# Side-chain replacements in a nanobody directed at a helix-turn-helix regulator

The starting design was a 116-residue nanobody modelled against a helix-turn-helix transcriptional regulator from Actinomycetes.

Target sequence: MKWNLRLVAAQRGIWRAIDLHRLLTERGMSVSTGKMSNLWSGTPNSLKLDELDIFCAVLDCRVDELLAPEPVTAARAGDSDAAGPELPRQEQ

Starting nanobody: EVQLVESGGGLVQAGGSLRLFCAASGFTVSGYIMAWLRQAPGKRREWVALIGPDGDTLYADSVKDRFTISRDNAKNTVSLQMNSLKPEDTAIYFCARPGPLRRHLWGQGTQVTVSS

Folding the sequences together gives this model.
Amino acid sequence: MKWNLRLVAAQRGIWRAIDLHRLLTERGMSVSTGKMSNLWSGTPNSLKLDELDIFCAVLDCRVDELLAPEPVTAARAGDSDAAGPELPRQEQ
Amino acid sequence: EVQLVESGGGLVQAGGSLRLFCAASGFTVSGYIMAWLRQAPGKRREWVALIGPDGDTLYADSVKDRFTISRDNAKNTVSLQMNSLKPEDTAIYFCARPGPLRRHLWGQGTQVTVSS
């Protein structure tokens, strides 16, 4: 997943992390300056769903503007669906 | 009244370069985020490049290292230098001032056509 926070913020007239942090705090997000800097300059390993709601409300955006899927290397598992438990599904 | 007027569009061969200009009136560009967007035929409008009041810039991945947004405060203009142009860069290019609540100021657009 690509994290587009800075780009979406800029598209809403918000250029600096401190300005977005203030707006998020006003909407009830409790986040440290250090976490805010990581969200702004990096890619978070995880996000809470309630935090995503606050991001979308503050930025007036859809979640798909903040999180864009990246192409994955194709696995061939889907083409070999006969693999694995061809057994009459012992787990059946 | 506040206005943005784009110019500099035209026809150019693939691999070529073109420079677009955006003249602002009614406000000073140096105090705002300024942006270029584009819309190719049959596609949604996409953000291309942005420049902030501090002069720092953001680019879409598809144009990074080929396009350069810049600002001339004396002329109150924003420019987009487009190098190594590809046919997929063919679009109407729009200058914009992004705003809160999606209240953006837009120009009329200028056509860029890249032939192979």

All structures and changes in binding described here were computed, and none was measured. Numbering is sequential along each chain and follows no antibody scheme. Residues belong to the nanobody unless marked as the target's.

The nanobody sat against a target helix and the loop after it. Ile33 of CDR1 and Pro53, Asp54 and Leu58 of CDR2 gathered around target Trp15, while framework Trp47, Leu50 of CDR2 and Pro98 of CDR3 met target Gln11. Salt bridges joined Asp56 to target Arg6, Asp61 to target Lys2, and Arg102 to target Asp60 and Glu65.

## Variant 1: I51V/D54S/D56S

Three CDR2 residues were replaced together. Ile51 had grazed target Trp15, Asp54 had packed against it and formed a hydrogen bond, and Asp56 had paired with target Arg6. The combination was predicted to be damaging. In a shifted pose, Val51 still grazed the tryptophan and Ser56 hydrogen-bonded to it, but Ser54 had no steady partner. Losing the two carboxylates was a plausible cause, though no replacement was isolated here.

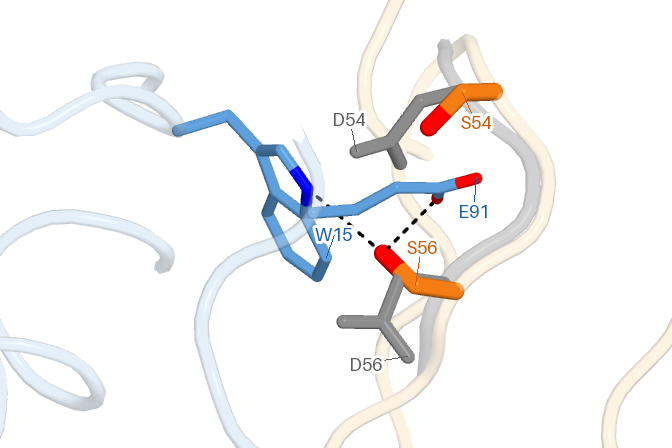
D54S and D56S near target Trp15 and Glu91, with the old binder laid onto the new pose, old side chains gray, new ones orange and target residues blue. In every panel, a dashed line is a polar contact in that particular model; only those that persist from model to model count as bonds in the text.

## Variant 2: P100L

Pro100 in CDR3, which only brushed target Arg12, became leucine. This was predicted to be tolerated, without benefit, and the starting sequence remained the working design. The pose shifted, and Leu100 rested against target Ile14 and formed a backbone-to-backbone hydrogen bond with target Arg12. Unlike proline, leucine has an amide hydrogen to donate, but the added contacts brought no evident gain.

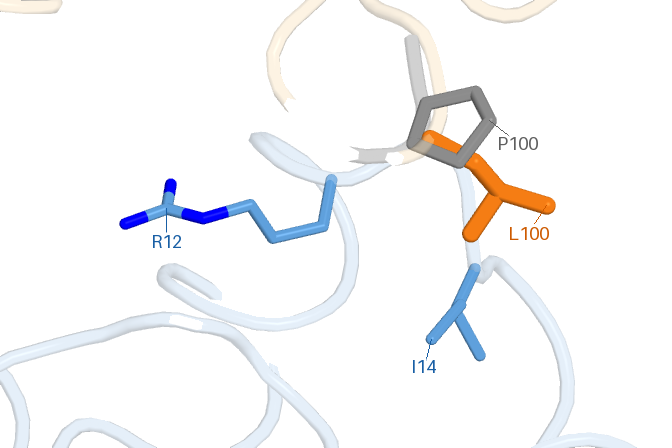
P100L beside target Arg12 and Ile14.

## Variant 3: D54M

Methionine took the place of Asp54, the hydrogen-bond partner of target Trp15. The replacement was predicted to be damaging. No reliable pose emerged, so any explanation is an inference: a thioether is a poor substitute for a carboxylate in accepting a hydrogen bond.

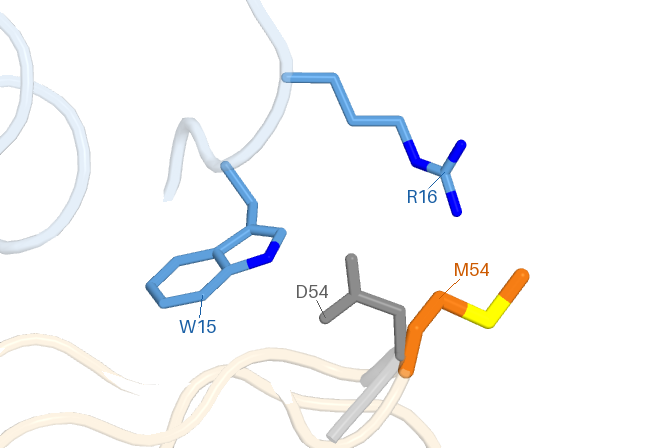
D54M laid onto the earlier design's pose, with target Trp15 and Arg16.

## Variant 4: I33V/G99S/P100L

Ile33 had lain against target Ala10, Gly13, Ile14 and Trp15, whereas Gly99 and Pro100 of CDR3 made only glancing contacts around target Arg12. Replacing all three was predicted to be advantageous, and this variant became the working design.

The nanobody resettled with Val33 against target Gly13 and Trp15, and Ser99 scarcely engaged. Leu100 made its backbone hydrogen bond and packed against target Arg12 and Ile14, while Pro98 took over from Arg102 in packing against target Arg12. Since P100L alone had been neutral, the gain probably required at least one of its companions; perhaps the smaller valine let CDR3 fit better.

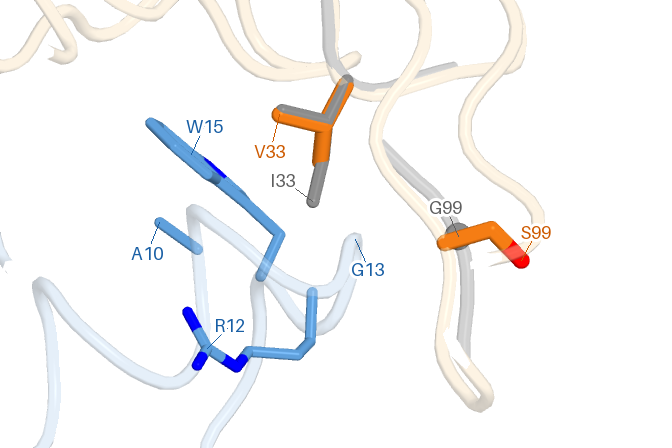
I33V and G99S with target Ala10, Arg12, Gly13 and Trp15, the old binder laid onto the new pose.

## Variant 5: L50E/L58A/P98V

Leu50 had covered target Ala10 and Gln11, Leu58 target Leu7 and Trp15, and Pro98 target Gln11 and Arg12. Their joint replacement was predicted to be severely damaging. The complex could not be modelled with confidence. Putting a charge into a packed site while trimming nearby nonpolar surface was a likely cause, but the individual contributions were unresolved.

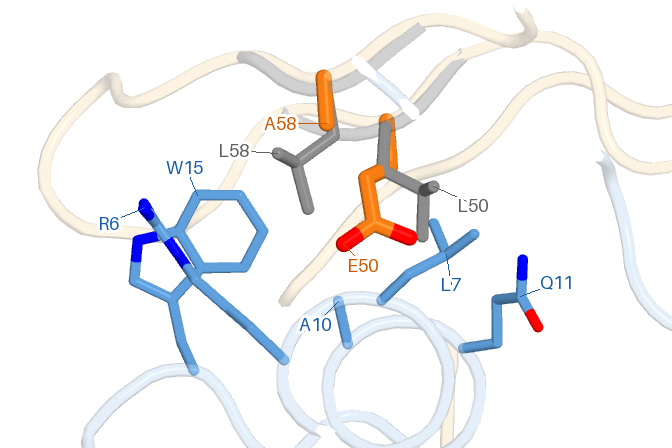
L50E and L58A laid onto the earlier design's pose, with target Arg6, Leu7, Ala10, Gln11 and Trp15.

## Variant 6: G52A

A methyl group was added at Gly52, a CDR2 residue in faint contact with target Trp15. The predicted effect was damaging. Ala52 packed against the tryptophan, but the pose moved, suggesting that glycine had left room that the indole ring needed.

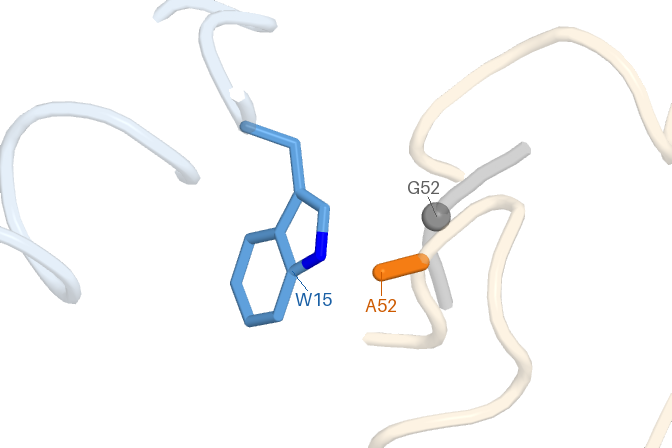
G52A beside target Trp15.

## Variant 7: L58F

Leu58, in contact with target Leu7 and Trp15, was enlarged to phenylalanine. Predicted to be advantageous, the replacement entered the working design. Phe58 kept both contacts and also reached target Arg6 and Ala10. Its broad, flat ring probably filled the space between helix and tryptophan more completely.

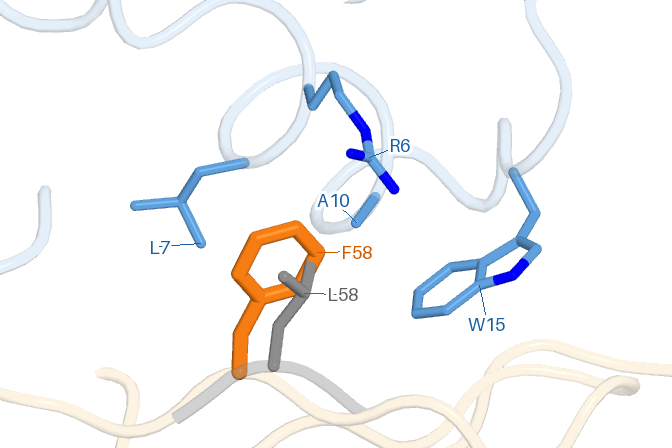
L58F with target Arg6, Leu7, Ala10 and Trp15.

## Variant 8: P53Q/D54H

Pro53 and Asp54 had both rested against target Trp15, the latter with a hydrogen bond. Exchanging the pair was predicted to be strongly damaging. Gln53 hardly reached the tryptophan and His54 had no lasting contact, although Asp56 now packed against it. The loop may have lost both the rigidity of proline and a polar anchor.

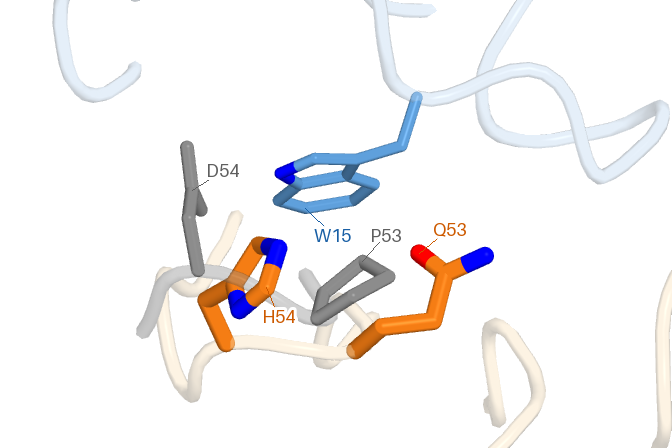
P53Q and D54H beside target Trp15.

## Variant 9: L50P

Proline was substituted for Leu50, which lay over target Ala10 and Gln11. This variant was predicted to be damaging. In an altered pose, Pro50 met target Ala10 and Trp15 but no longer target Gln11, and Phe58 lost target Ala10. Proline's shorter reach and constrained backbone probably disturbed the surrounding fit.

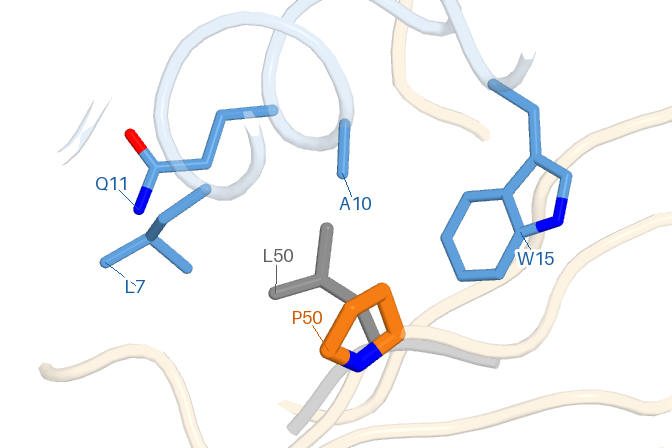
L50P with target Leu7, Ala10, Gln11 and Trp15.

## Variant 10: R102Q

Arg102 of CDR3 had formed a salt bridge with target Asp60 and a hydrogen bond to its backbone, while lying near the like-charged target Arg12. Glutamine was predicted to be tolerated, and the working design stayed unchanged. Gln102 hydrogen-bonded to target Asp60. Relief from repulsion may have offset the lost salt bridge.

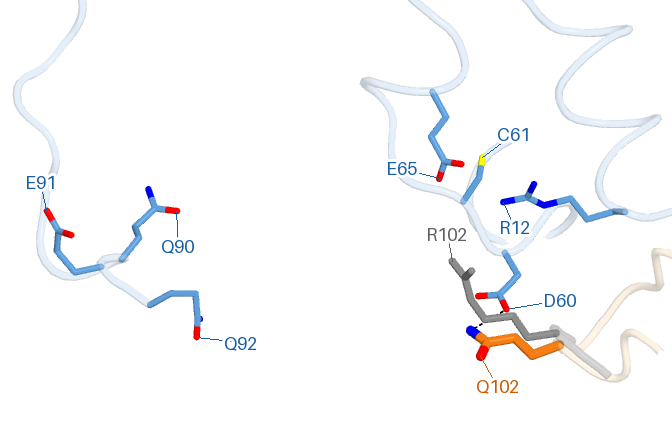
R102Q with target Arg12, Asp60, Glu65 and nearby residues.

## Variant 11: I51L/D56T/R102L

In the working design, Ile51 and Asp56 only skimmed target Trp15, and Arg102 still held target Asp60. The triple replacement was predicted to be highly damaging. The pose changed: Leu51 remained marginal, Thr56 packed against target Trp15, Leu102 found no steady partner, and Phe58 lost target Arg6. Leucine cannot make the polar contacts of arginine or glutamine, but the CDR2 replacements could equally have been responsible.

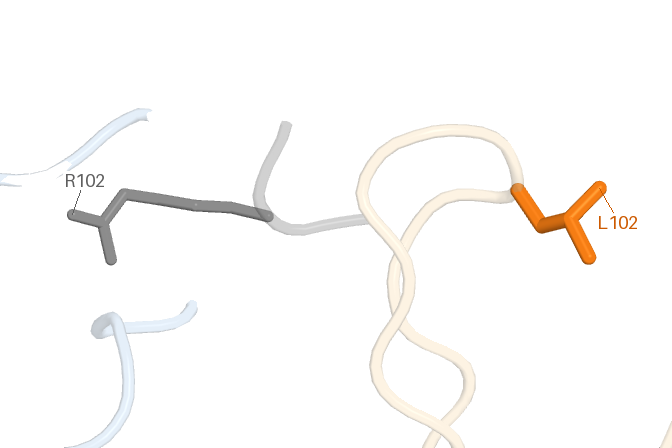
R102L, with the old binder laid onto the new pose and no target residue close enough to draw.

## Variant 12: V29I/R102N

Val29 in CDR1 had no consistent target contact, whereas Arg102 lay close to both target Asp60 and target Arg12. Together, their replacements were predicted to be advantageous, and both were carried forward. In the adjusted pose, Ile29 likewise made no steady contact and Asn102 only brushed target Asp60. The contacts did not explain the gain; reduced repulsion or altered packing within CDR1 were possibilities.

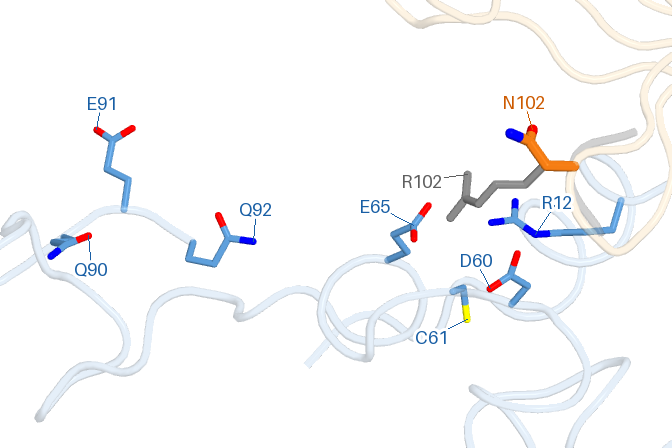
R102N with target Arg12, Asp60, Glu65 and nearby residues.

## Variant 13: L50F

Leu50, still against target Ala10 and Gln11, became phenylalanine. The prediction was a severely damaging change. Phe50 additionally reached target Leu7 and Trp15, and Leu100 gained target Leu59. However, Phe58 lost target Ala10 and Trp15, and Asp54 stopped packing against the tryptophan. The new ring apparently won its contacts by displacing its neighbours.

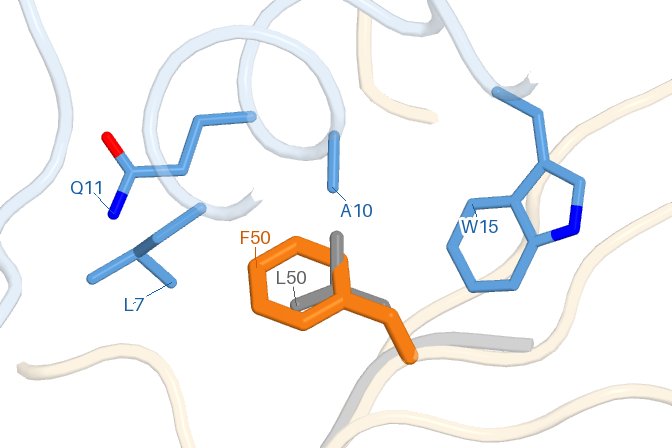
L50F with target Leu7, Ala10, Gln11 and Trp15, the old binder laid onto the new pose.

## Variant 14: I51W/F58Y

Ile51 had lain at the fringe of target Trp15, while Phe58 spanned target Arg6, Leu7, Ala10 and Trp15. Enlarging both was predicted to be strongly damaging. The nanobody shifted, leaving Trp51 without steady contact, Tyr58 on target Leu7 alone, and Asp54 without its hydrogen bond. Either the bulk at position 51 or the hydroxyl at position 58 might have unseated CDR2.

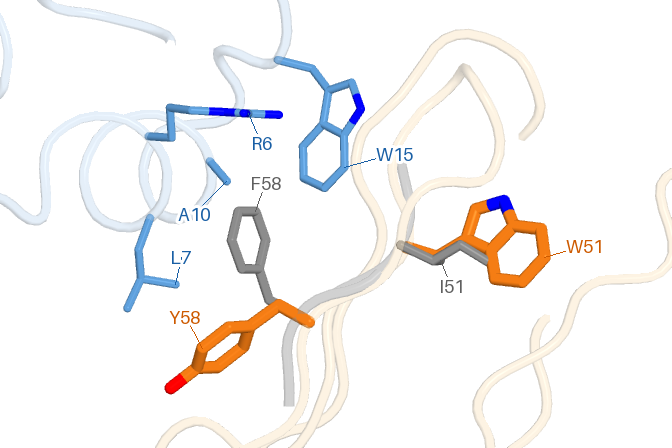
I51W and F58Y with target Arg6, Leu7, Ala10 and Trp15.

## Variant 15: D54N

Asp54, packed against and hydrogen-bonded to target Trp15, was exchanged for its neutral amide. Asparagine was predicted to be damaging. Both interactions survived in a shifted pose, so their presence alone could not explain the preference for aspartate. Taken with the other replacements here, the result suggested that the charge mattered, perhaps by strengthening the hydrogen bond.

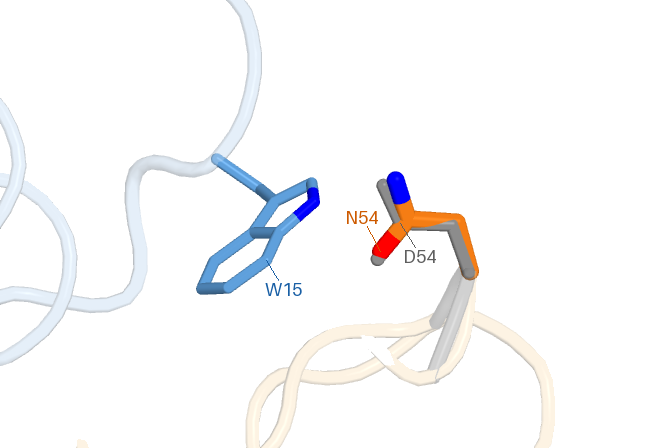
D54N beside target Trp15, the old binder laid onto the new pose.

## Variant 16: S99E

Ser99 had lightly touched target Gln11, Arg12 and Gly13. Glutamate there was predicted to be tolerated and was not retained. Although the pose moved, Glu99 made the same faint contacts and no salt bridge with target Arg12, consistent with a peripheral position.

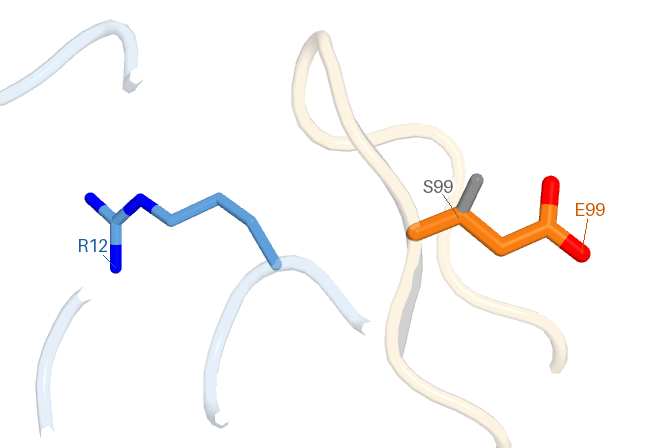
S99E near target Arg12, the old binder laid onto the new pose.

## Variant 17: D56S

Serine replaced Asp56, which had only a glancing contact with target Trp15. This was predicted to be damaging. Ser56 touched the tryptophan just as lightly, so the contacts offered no explanation. A longer-range attraction to target Arg6, the aspartate's partner in the starting design, may have been lost.

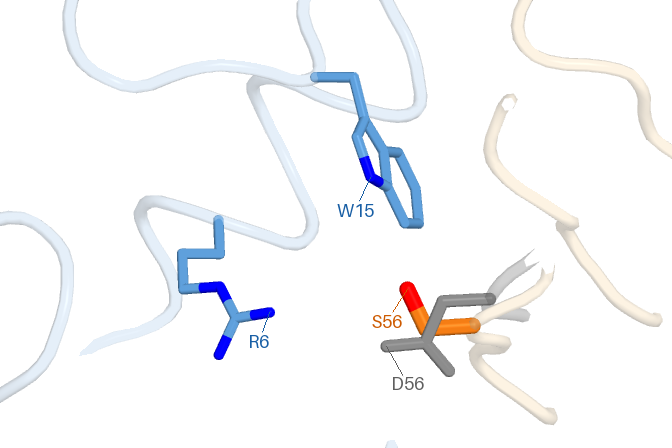
D56S with target Arg6 and Trp15.

## The final design: V29I/I33V/L58F/G99S/P100L/R102N

The best design was variant 12, which included the replacements from variants 4 and 7. It was predicted to bind far better than the starting design, and its interface was modelled with moderate confidence.

Final sequence: EVQLVESGGGLVQAGGSLRLFCAASGFTISGYVMAWLRQAPGKRREWVALIGPDGDTFYADSVKDRFTISRDNAKNTVSLQMNSLKPEDTAIYFCARPSLLNRHLWGQGTQVTVSS

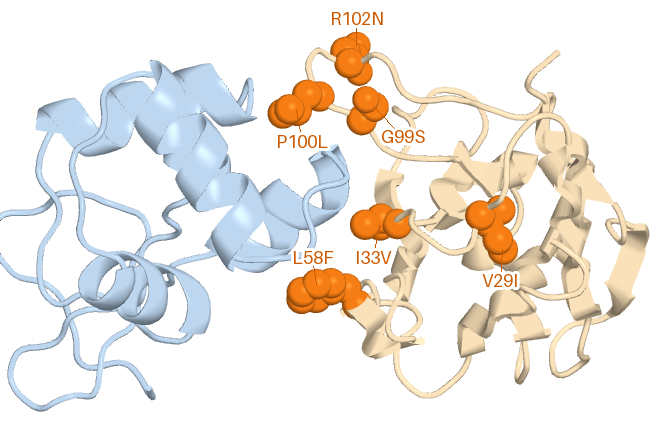
The whole final complex, with the target pale blue, the nanobody pale orange and side chains that differ from the start as orange spheres.

## What this target wants from a binder

The predictions favored a close fit around target Trp15 and the preceding helix. Val33, Pro53 and Asp54 enclosed the tryptophan, with glycine preferred over alanine at position 52 and aspartate over even asparagine at position 54. Along the helix, they favored phenylalanine at position 58 and a medium-sized aliphatic residue, leucine, at position 50, with Trp47 and Pro98 against target Gln11. Leu100 added nonpolar packing and a backbone hydrogen bond, although its introduction helped only alongside I33V/G99S.

At the edge, position 99 accepted serine or glutamate, position 102 accepted a neutral amide in place of arginine, and position 56 favored aspartate over serine. The predictions argued against removing the carboxylates at positions 54 and 56, placing proline or phenylalanine at position 50, and adding contacts at the expense of neighbours that already fitted.